Scientist: The target is bacterial small ribosomal subunit protein uS15.

Target sequence: MALNKEDKKDIFLTYSAKNVAQDTGSPESQIALFSNRITYLTEHLKQYPKDKASRLGLIKLVGKRKKQLTYLQNTAIERYRDIIVKLGIRK

Starting minibinder: DVDFYLRIWPPLVEIAISLWEDERGEEVRREFEEIKRKRREPEAEEMMRRLPVKVLNLIAQVPQ

Predicted starting complex, target first:
Amino acid sequence: MALNKEDKKDIFLTYSAKNVAQDTGSPESQIALFSNRITYLTEHLKQYPKDKASRLGLIKLVGKRKKQLTYLQNTAIERYRDIIVKLGIRK
Amino acid sequence: DVDFYLRIWPPLVEIAISLWEDERGEEVRREFEEIKRKRREPEAEEMMRRLPVKVLNLIAQVPQ
């Protein structure tokens, strides 16, 4: 299911670097948002495997999340480990 | 339509393989290569129906 405004606020409150709903730009906030959208799109694609737009969107989101995770891993290893634990994302 | 899947699914297959650098990723690689080898055979359609779900599960899974 696509995220609404209230769902985004809850994500930012829980996962953002500052743990406030207004922290929408931190790497942690973006990673969490991407992870939620990835989960949604993977479930959608199981039902509609020929949906090209969703498939392309999923590919983009995975790349964006990886970019942010790599940034944290290289610049703030403790923050990287924290977000990995919170989301259960491997490597 | 196996040819369609072989044309558009490789990026997601590679993502799943890279996320799971273990037996799960290796199995996906083997299955995808087998579909490419057998793309003109009837069994490729059955494999093509199962592989996308397996790939999506791996992409969506969150390690504990």
């Amino acid at each position: 299911m696509a995220l609404n405004k209230e769902d985004k606020k809850d994500i930012f409150l829980t996962y953002s670097a500052k743990n406030v709903a207004q922290d929408t730009g931190s790497p942690e906030s973006q990673i969490a948002l991407f992870s939620n959208r990835i989960t949604y799109l993977t479930e959608h694609l199981k039902q509609y495997p020929k949906d090209k737009a969703s498939r392309l969107g999923l590919i983009k989101l995975v790349g964006k999340r990886k970019k942010q995770l790599t940034y944290l891993q290289n610049t703030a290893i403790e923050r990287y480990r924290d977000i990995i634990v919170k989301l259960g994302i491997r490597k | 339509d196996v040819d369609f899947y072989l044309r558009i699914w490789p990026p997601l297959v590679e993502i799943a393989i890279s996320l799971w650098e273990d037996e799960r990723g290796e199995e996906v690689r083997r299955e995808f290569e087998e579909i490419k080898r057998k793309r003109r055979e009837p069994e490729a359609e059955e494999m093509m129906r199962r592989l996308p779900v397996k790939v999506l599960n791996l992409i969506a899974q969150v390690p504990q």

Colleague: Every structure and every shift in binding described here is computed, not measured.

Scientist: What does Pro11Arg do? This proline, in the binder's first helix, rests against target Ile59.

Colleague: It is predicted to be tolerated, with no advantage, so the starting design remains the incumbent. Arginine keeps the Ile59 contact, and its charge apparently adds little.

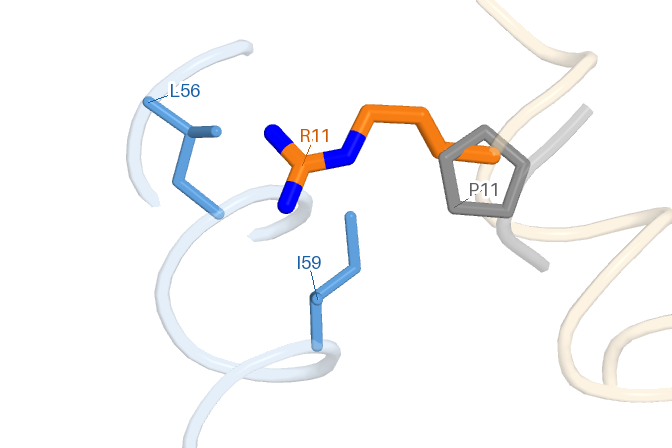
Pro11Arg is shown near target Leu56 and Ile59, with the old side chain gray, the new one orange and target residues blue. Dashes in these pictures mark polar contacts in a single prediction; the text follows the consensus of the predictions, so the two can differ.

Scientist: Binder Leu56, in the third helix, lies against target Thr42, Leu45 and Lys46. What about Leu56Asp?

Colleague: That is predicted to impair binding. No reliable pose emerges, but a short, charged side chain probably cannot replace leucine's nonpolar packing.

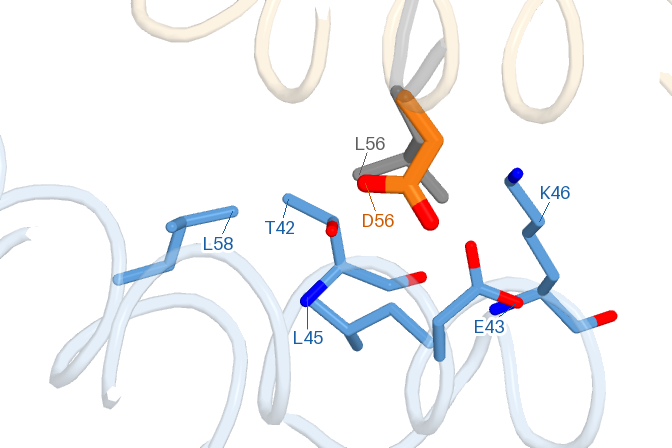
Leu56Asp is overlaid on the incumbent's pose beside target Thr42, Glu43, Leu45, Lys46 and Leu58.

Scientist: And Leu56Phe, offering the same patch an aromatic ring?

Colleague: The design is inferior by the score. Its placement is uncertain, though the result suggests that shape matters here as well as hydrophobicity.

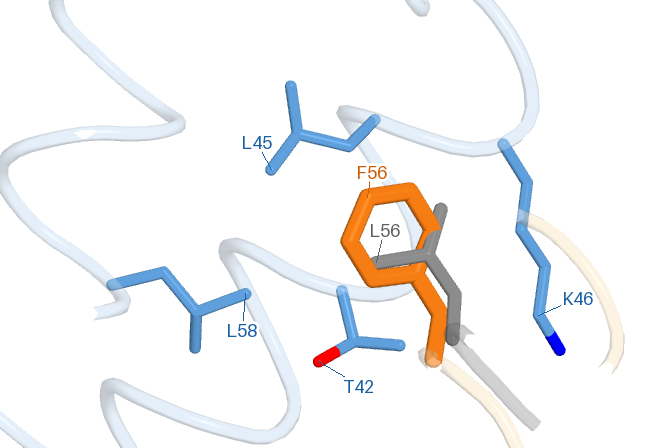
Leu56Phe appears with target Thr42, Leu45, Lys46 and Leu58.

Scientist: In the binder's first helix, Leu12 touches target Arg55, Leu58 and Ile59. How does Leu12Trp fare?

Colleague: It is predicted to be damaging. The complex cannot be modelled confidently; the indole may be too large for the space leucine occupies.

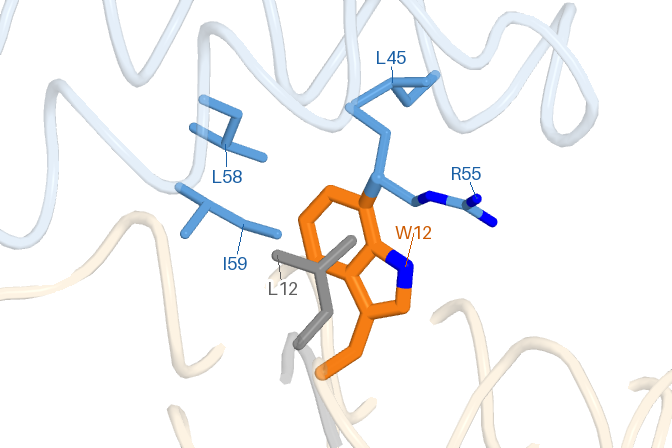
Leu12Trp is drawn among target Leu45, Arg55, Leu58 and Ile59.

Scientist: Leu56Ile keeps the binder side chain's size beside target Thr42, Leu45 and Lys46. What happens?

Colleague: It is inferior by the score, with no dependable pose. Isoleucine branches closer to the backbone, which may spoil the fit or suit the helix less well.

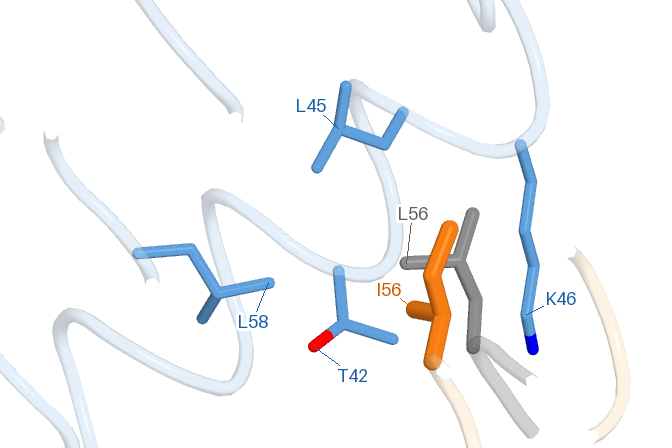
Leu56Ile is shown beside target Thr42, Leu45, Lys46 and Leu58.

Scientist: What about Asp22Tyr/Leu56Glu? It replaces that same leucine and a binder loop residue with no consistent target partner.

Colleague: The pair is predicted to impair binding, and the pose is unresolved. Losing leucine is the likely cause, given the other replacements there, but neither change is isolated.

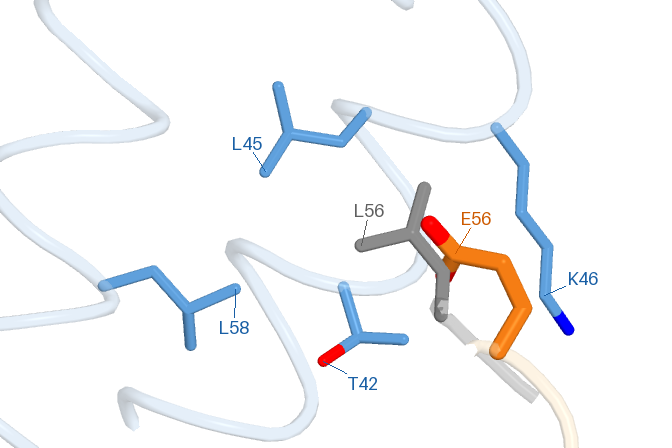
Leu56Glu appears alongside target Thr42, Leu45, Lys46 and Leu58.

Scientist: Binder Ile15, in the first helix, meets target Val62. What does Ile15Leu do?

Colleague: It is predicted to improve binding, and this design becomes the incumbent. Leucine reaches target Ile59 as well as Val62. Elsewhere, binder Trp9 now lies against target Pro49 and hydrogen-bonds to its backbone. Moving the branch point outward may let the helix settle more closely onto this nonpolar surface.

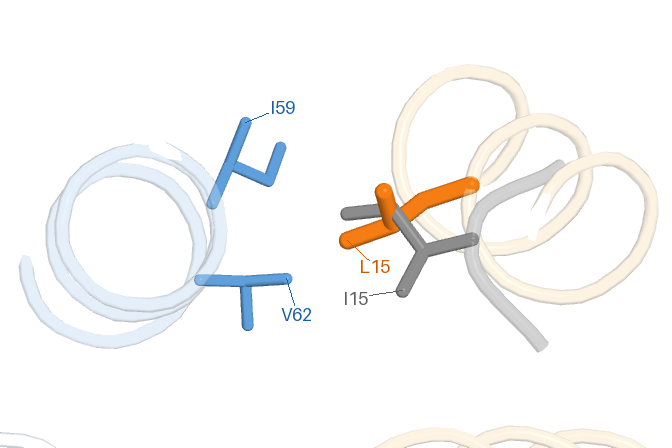
Ile15Leu is shown with target Ile59 and Val62.

Scientist: With that carried forward, what about Ala60Tyr? The alanine, in the binder's third helix, touches target Thr42.

Colleague: The change is predicted to be damaging. There is no trustworthy pose, but a site that suits a methyl group may lack room for a ring.

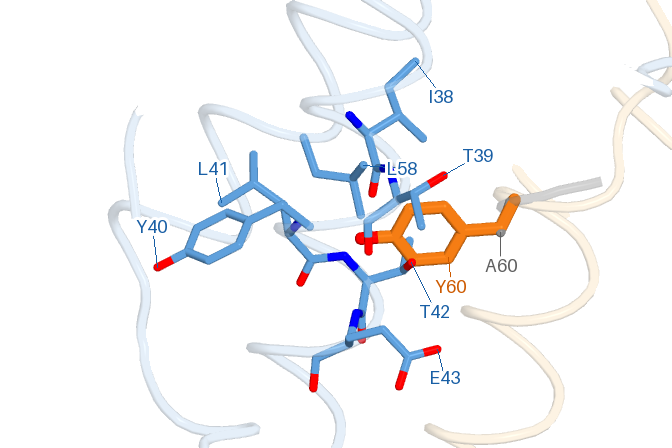
Ala60Tyr is overlaid on the incumbent's pose near target Ile38, Thr39, Thr42 and their neighbors.

Scientist: And Asn57Tyr/Ala60Leu? On that helix, Asn57 hydrogen-bonds to target Lys46, while Ala60 meets target Thr42.

Colleague: This design is far inferior by the score and cannot be placed reliably. A lost hydrogen bond, crowding near Thr42, or both could be responsible.

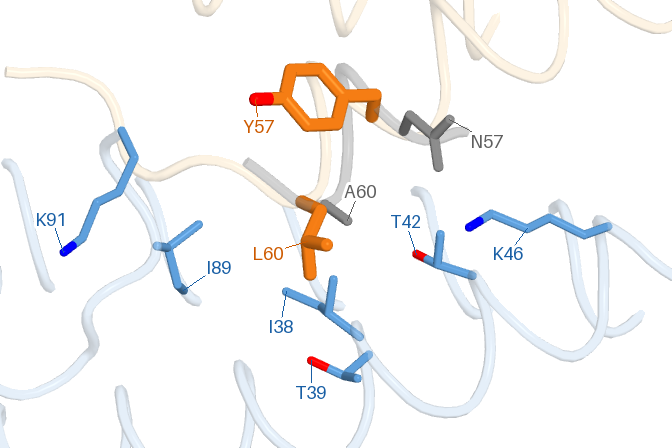
Asn57Tyr/Ala60Leu is drawn with target residues including Ile38, Thr39, Thr42 and Lys46.

Scientist: How does Leu56Tyr fare, where the binder's leucine meets target Thr42, Leu45 and Lys46?

Colleague: It is predicted to impair binding severely. No clear pose results; as with phenylalanine, a flat ring probably fits this patch poorly.

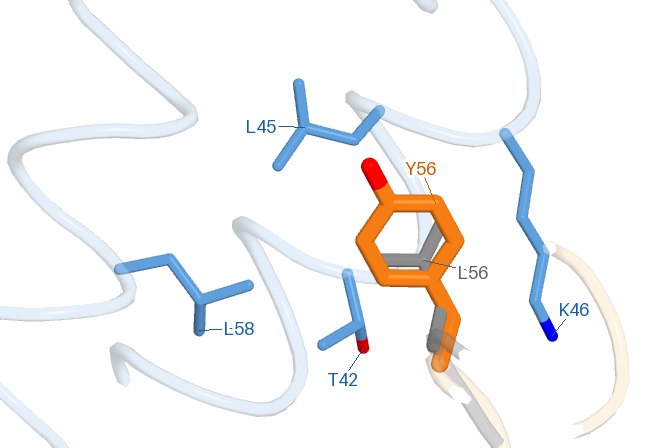
Leu56Tyr appears beside target Thr42, Leu45, Lys46 and Leu58.

Scientist: Glu21Pro/Pro52Arg alters a binder loop and the third helix. Neither old residue holds a steady target contact in the incumbent. What follows?

Colleague: The design is far superior by the score and becomes the incumbent, keeping both changes. Binder Arg52 rests against target Pro49, while Pro21 has no lasting partner. Target Lys50 gains contact with binder Ile8 and loses a salt bridge to binder Asp1. The new packing may help, as might removing a helical proline or stiffening the loop, but the credit cannot be divided.

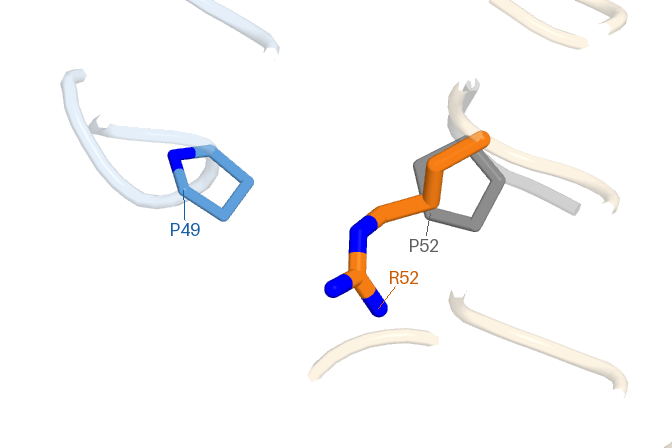
Pro52Arg is shown next to target Pro49.

Scientist: Binder Val62, in the terminal loop, only grazes target Arg65. What about Val62Lys?

Colleague: It is predicted to be very damaging. The lysine finds no stable partner, the pose shifts, and binder Ile8 loses target Lys50. Repulsion from Arg65 or the loss of a nonpolar side chain could explain it.

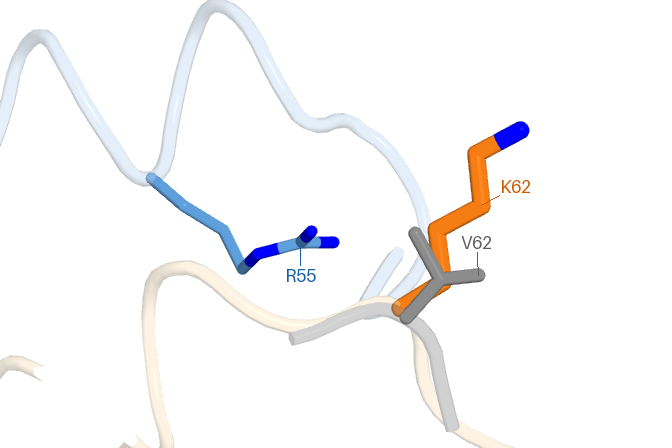
Val62Lys is shown with target Arg55, the old binder overlaid on the new pose.

Scientist: Leu56Arg/Ala60Lys puts positive charges where the binder meets target Thr42, Leu45 and Lys46. How does it compare?

Colleague: It is far inferior by the score. The binder adopts a different pose, with its Arg56 lacking a steady contact and its Lys60 against target Leu56 and Ile59. Long, charged side chains seem unsuited to the original patch, particularly near Lys46.

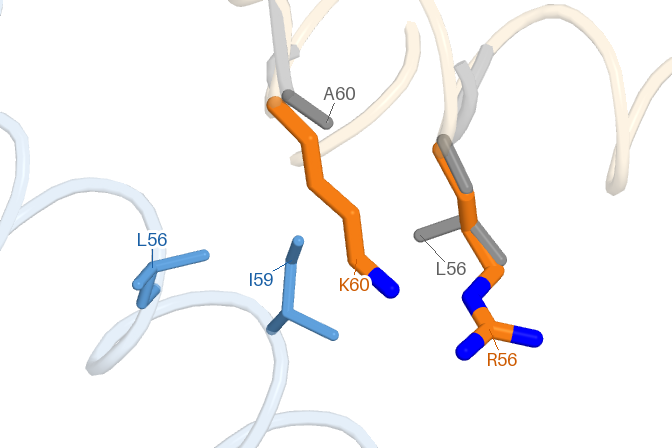
Leu56Arg/Ala60Lys appears with target Leu56 and Ile59, the old binder overlaid on the new pose.

Scientist: What about Pro10Ser/Ile59Leu? Binder Pro10, in the first helix, has no regular target contact, and binder Ile59, in the third, touches target Leu58.

Colleague: Together they are predicted to impair binding greatly. Without a reliable pose, the contacts cannot explain why or say which change is responsible.

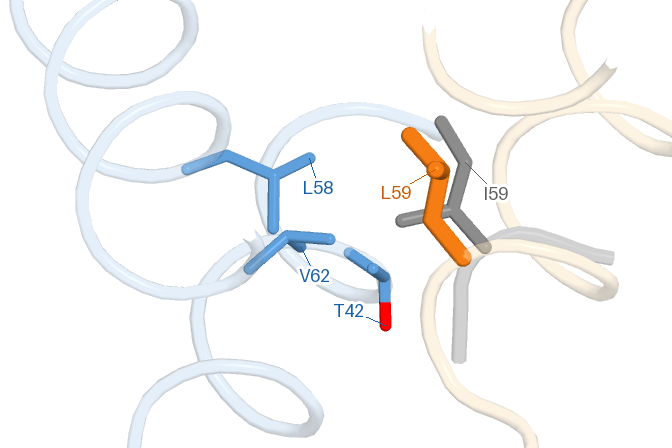
Ile59Leu is drawn with target Thr42, Leu58 and Val62.

Scientist: And Trp9Tyr/Pro11Phe, in the binder's first helix? Trp9 touches target Pro49 and Arg55 and hydrogen-bonds to the Pro49 backbone; Pro11 now just brushes target Ile59.

Colleague: The pair is predicted to be strongly damaging. Tyrosine keeps the hydrogen bond but loses the packing, while phenylalanine meets target Ile59. Binder Val53 gains target Lys46, but binder Ile8, Leu12 and Leu15 lose target Lys50, Leu58 and Ile59, respectively. Either the smaller ring at 9 or the added bulk at 11 may unseat the helix.

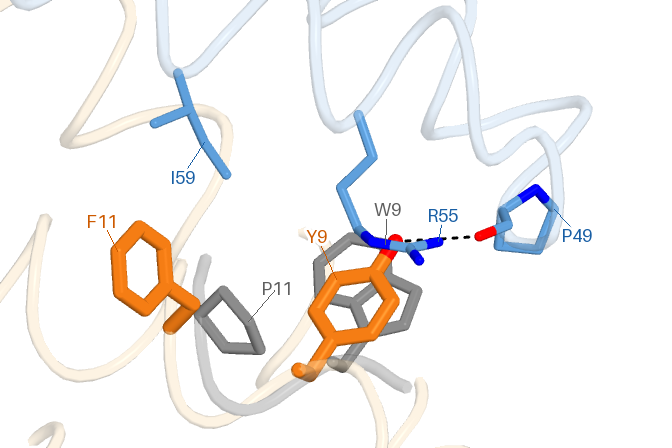
Trp9Tyr/Pro11Phe is shown with target Pro49, Arg55 and Ile59.

Scientist: What does Ile59Leu do alone, replacing the binder isoleucine that touches target Leu58?

Colleague: It is predicted to be advantageous and joins the incumbent. Leucine contacts target Leu58 and Val62, and the backbones of binder Leu59, Ala60 and Gln61 hydrogen-bond to target Arg65. Binder Val62 reaches target Leu69, although binder Ile8 loses target Lys50. Leucine's shape probably lets the end of the chain lie closer. This also suggests that the loss with Pro10Ser/Ile59Leu comes from Pro10Ser or from the combination.

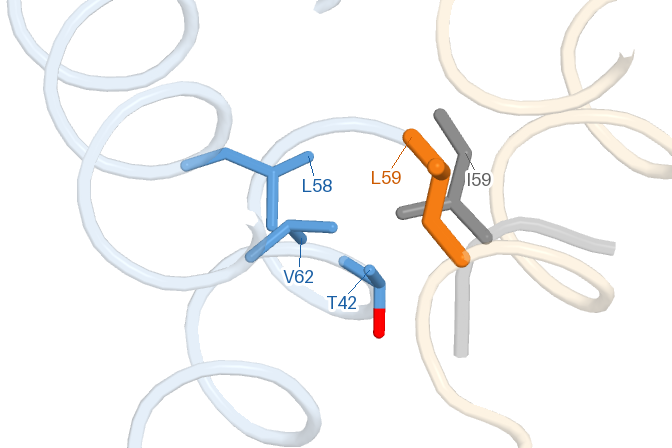
Ile59Leu appears beside target Thr42, Leu58 and Val62.

Scientist: Binder Phe4, early in the first helix, leans on target Lys50. What about Phe4Asp?

Colleague: It is level by the score, so the incumbent stays. Aspartate forms a salt bridge with Lys50, and binder Ile8 regains contact with that lysine. Pairing with its charge seems about as useful as covering its hydrocarbon stem.

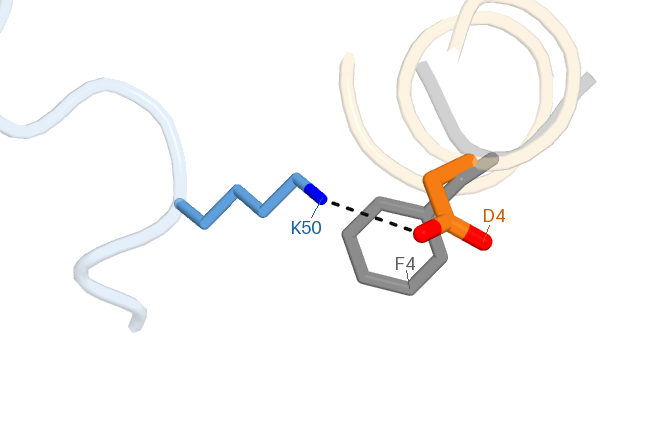
Phe4Asp is shown beside target Lys50.

Scientist: Which design is best overall?

Colleague: The one carrying Ile15Leu/Glu21Pro/Pro52Arg/Ile59Leu. It is far superior to the start by the score, and its interface is modelled with confidence.

Its sequence is: DVDFYLRIWPPLVELAISLWPDERGEEVRREFEEIKRKRREPEAEEMMRRLRVKVLNLLAQVPQ

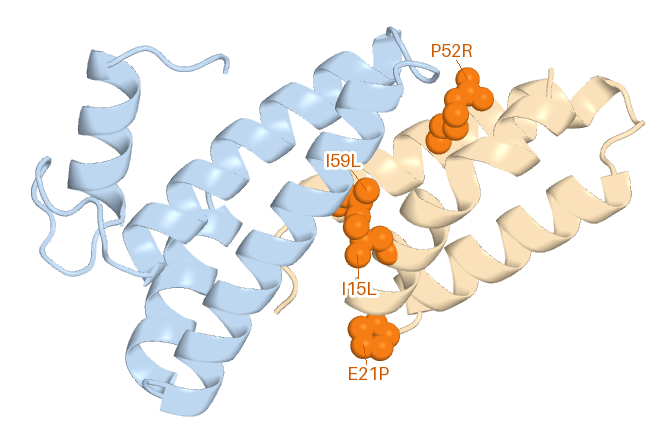
The whole final complex has the target pale blue, the binder pale orange and side chains that differ from the start as orange spheres.

Scientist: What does this target want from a binder?

Colleague: The predictions favor closely fitted nonpolar side chains on the first and third helices. Binder leucines at 12, 15 and 59 cover the target's Leu58, Ile59 and Val62 surface, and leucine outranks isoleucine at binder positions 15, 56 and 59. Binder Leu56, against target Thr42, Leu45 and Lys46, looks especially demanding, since every design replacing it falls behind.

Around that core, the favored design places Trp9 and Arg52 against target Pro49, with Arg52 assessed only alongside binder Pro21. It keeps Asn57 bonded to target Lys46, a small Ala60 by target Thr42, and its backbone within reach of target Arg65. Its Val62 meets target Leu69, Ile84 and Leu87. Binder position 4 accepts phenylalanine or aspartate, and 11 proline or arginine.

On the binder, the predictions argue against large rings at 12, 56 or 60, charge at 56 and lysine at 62. Paired changes also suggest caution in replacing Trp9, Pro10 or Asn57.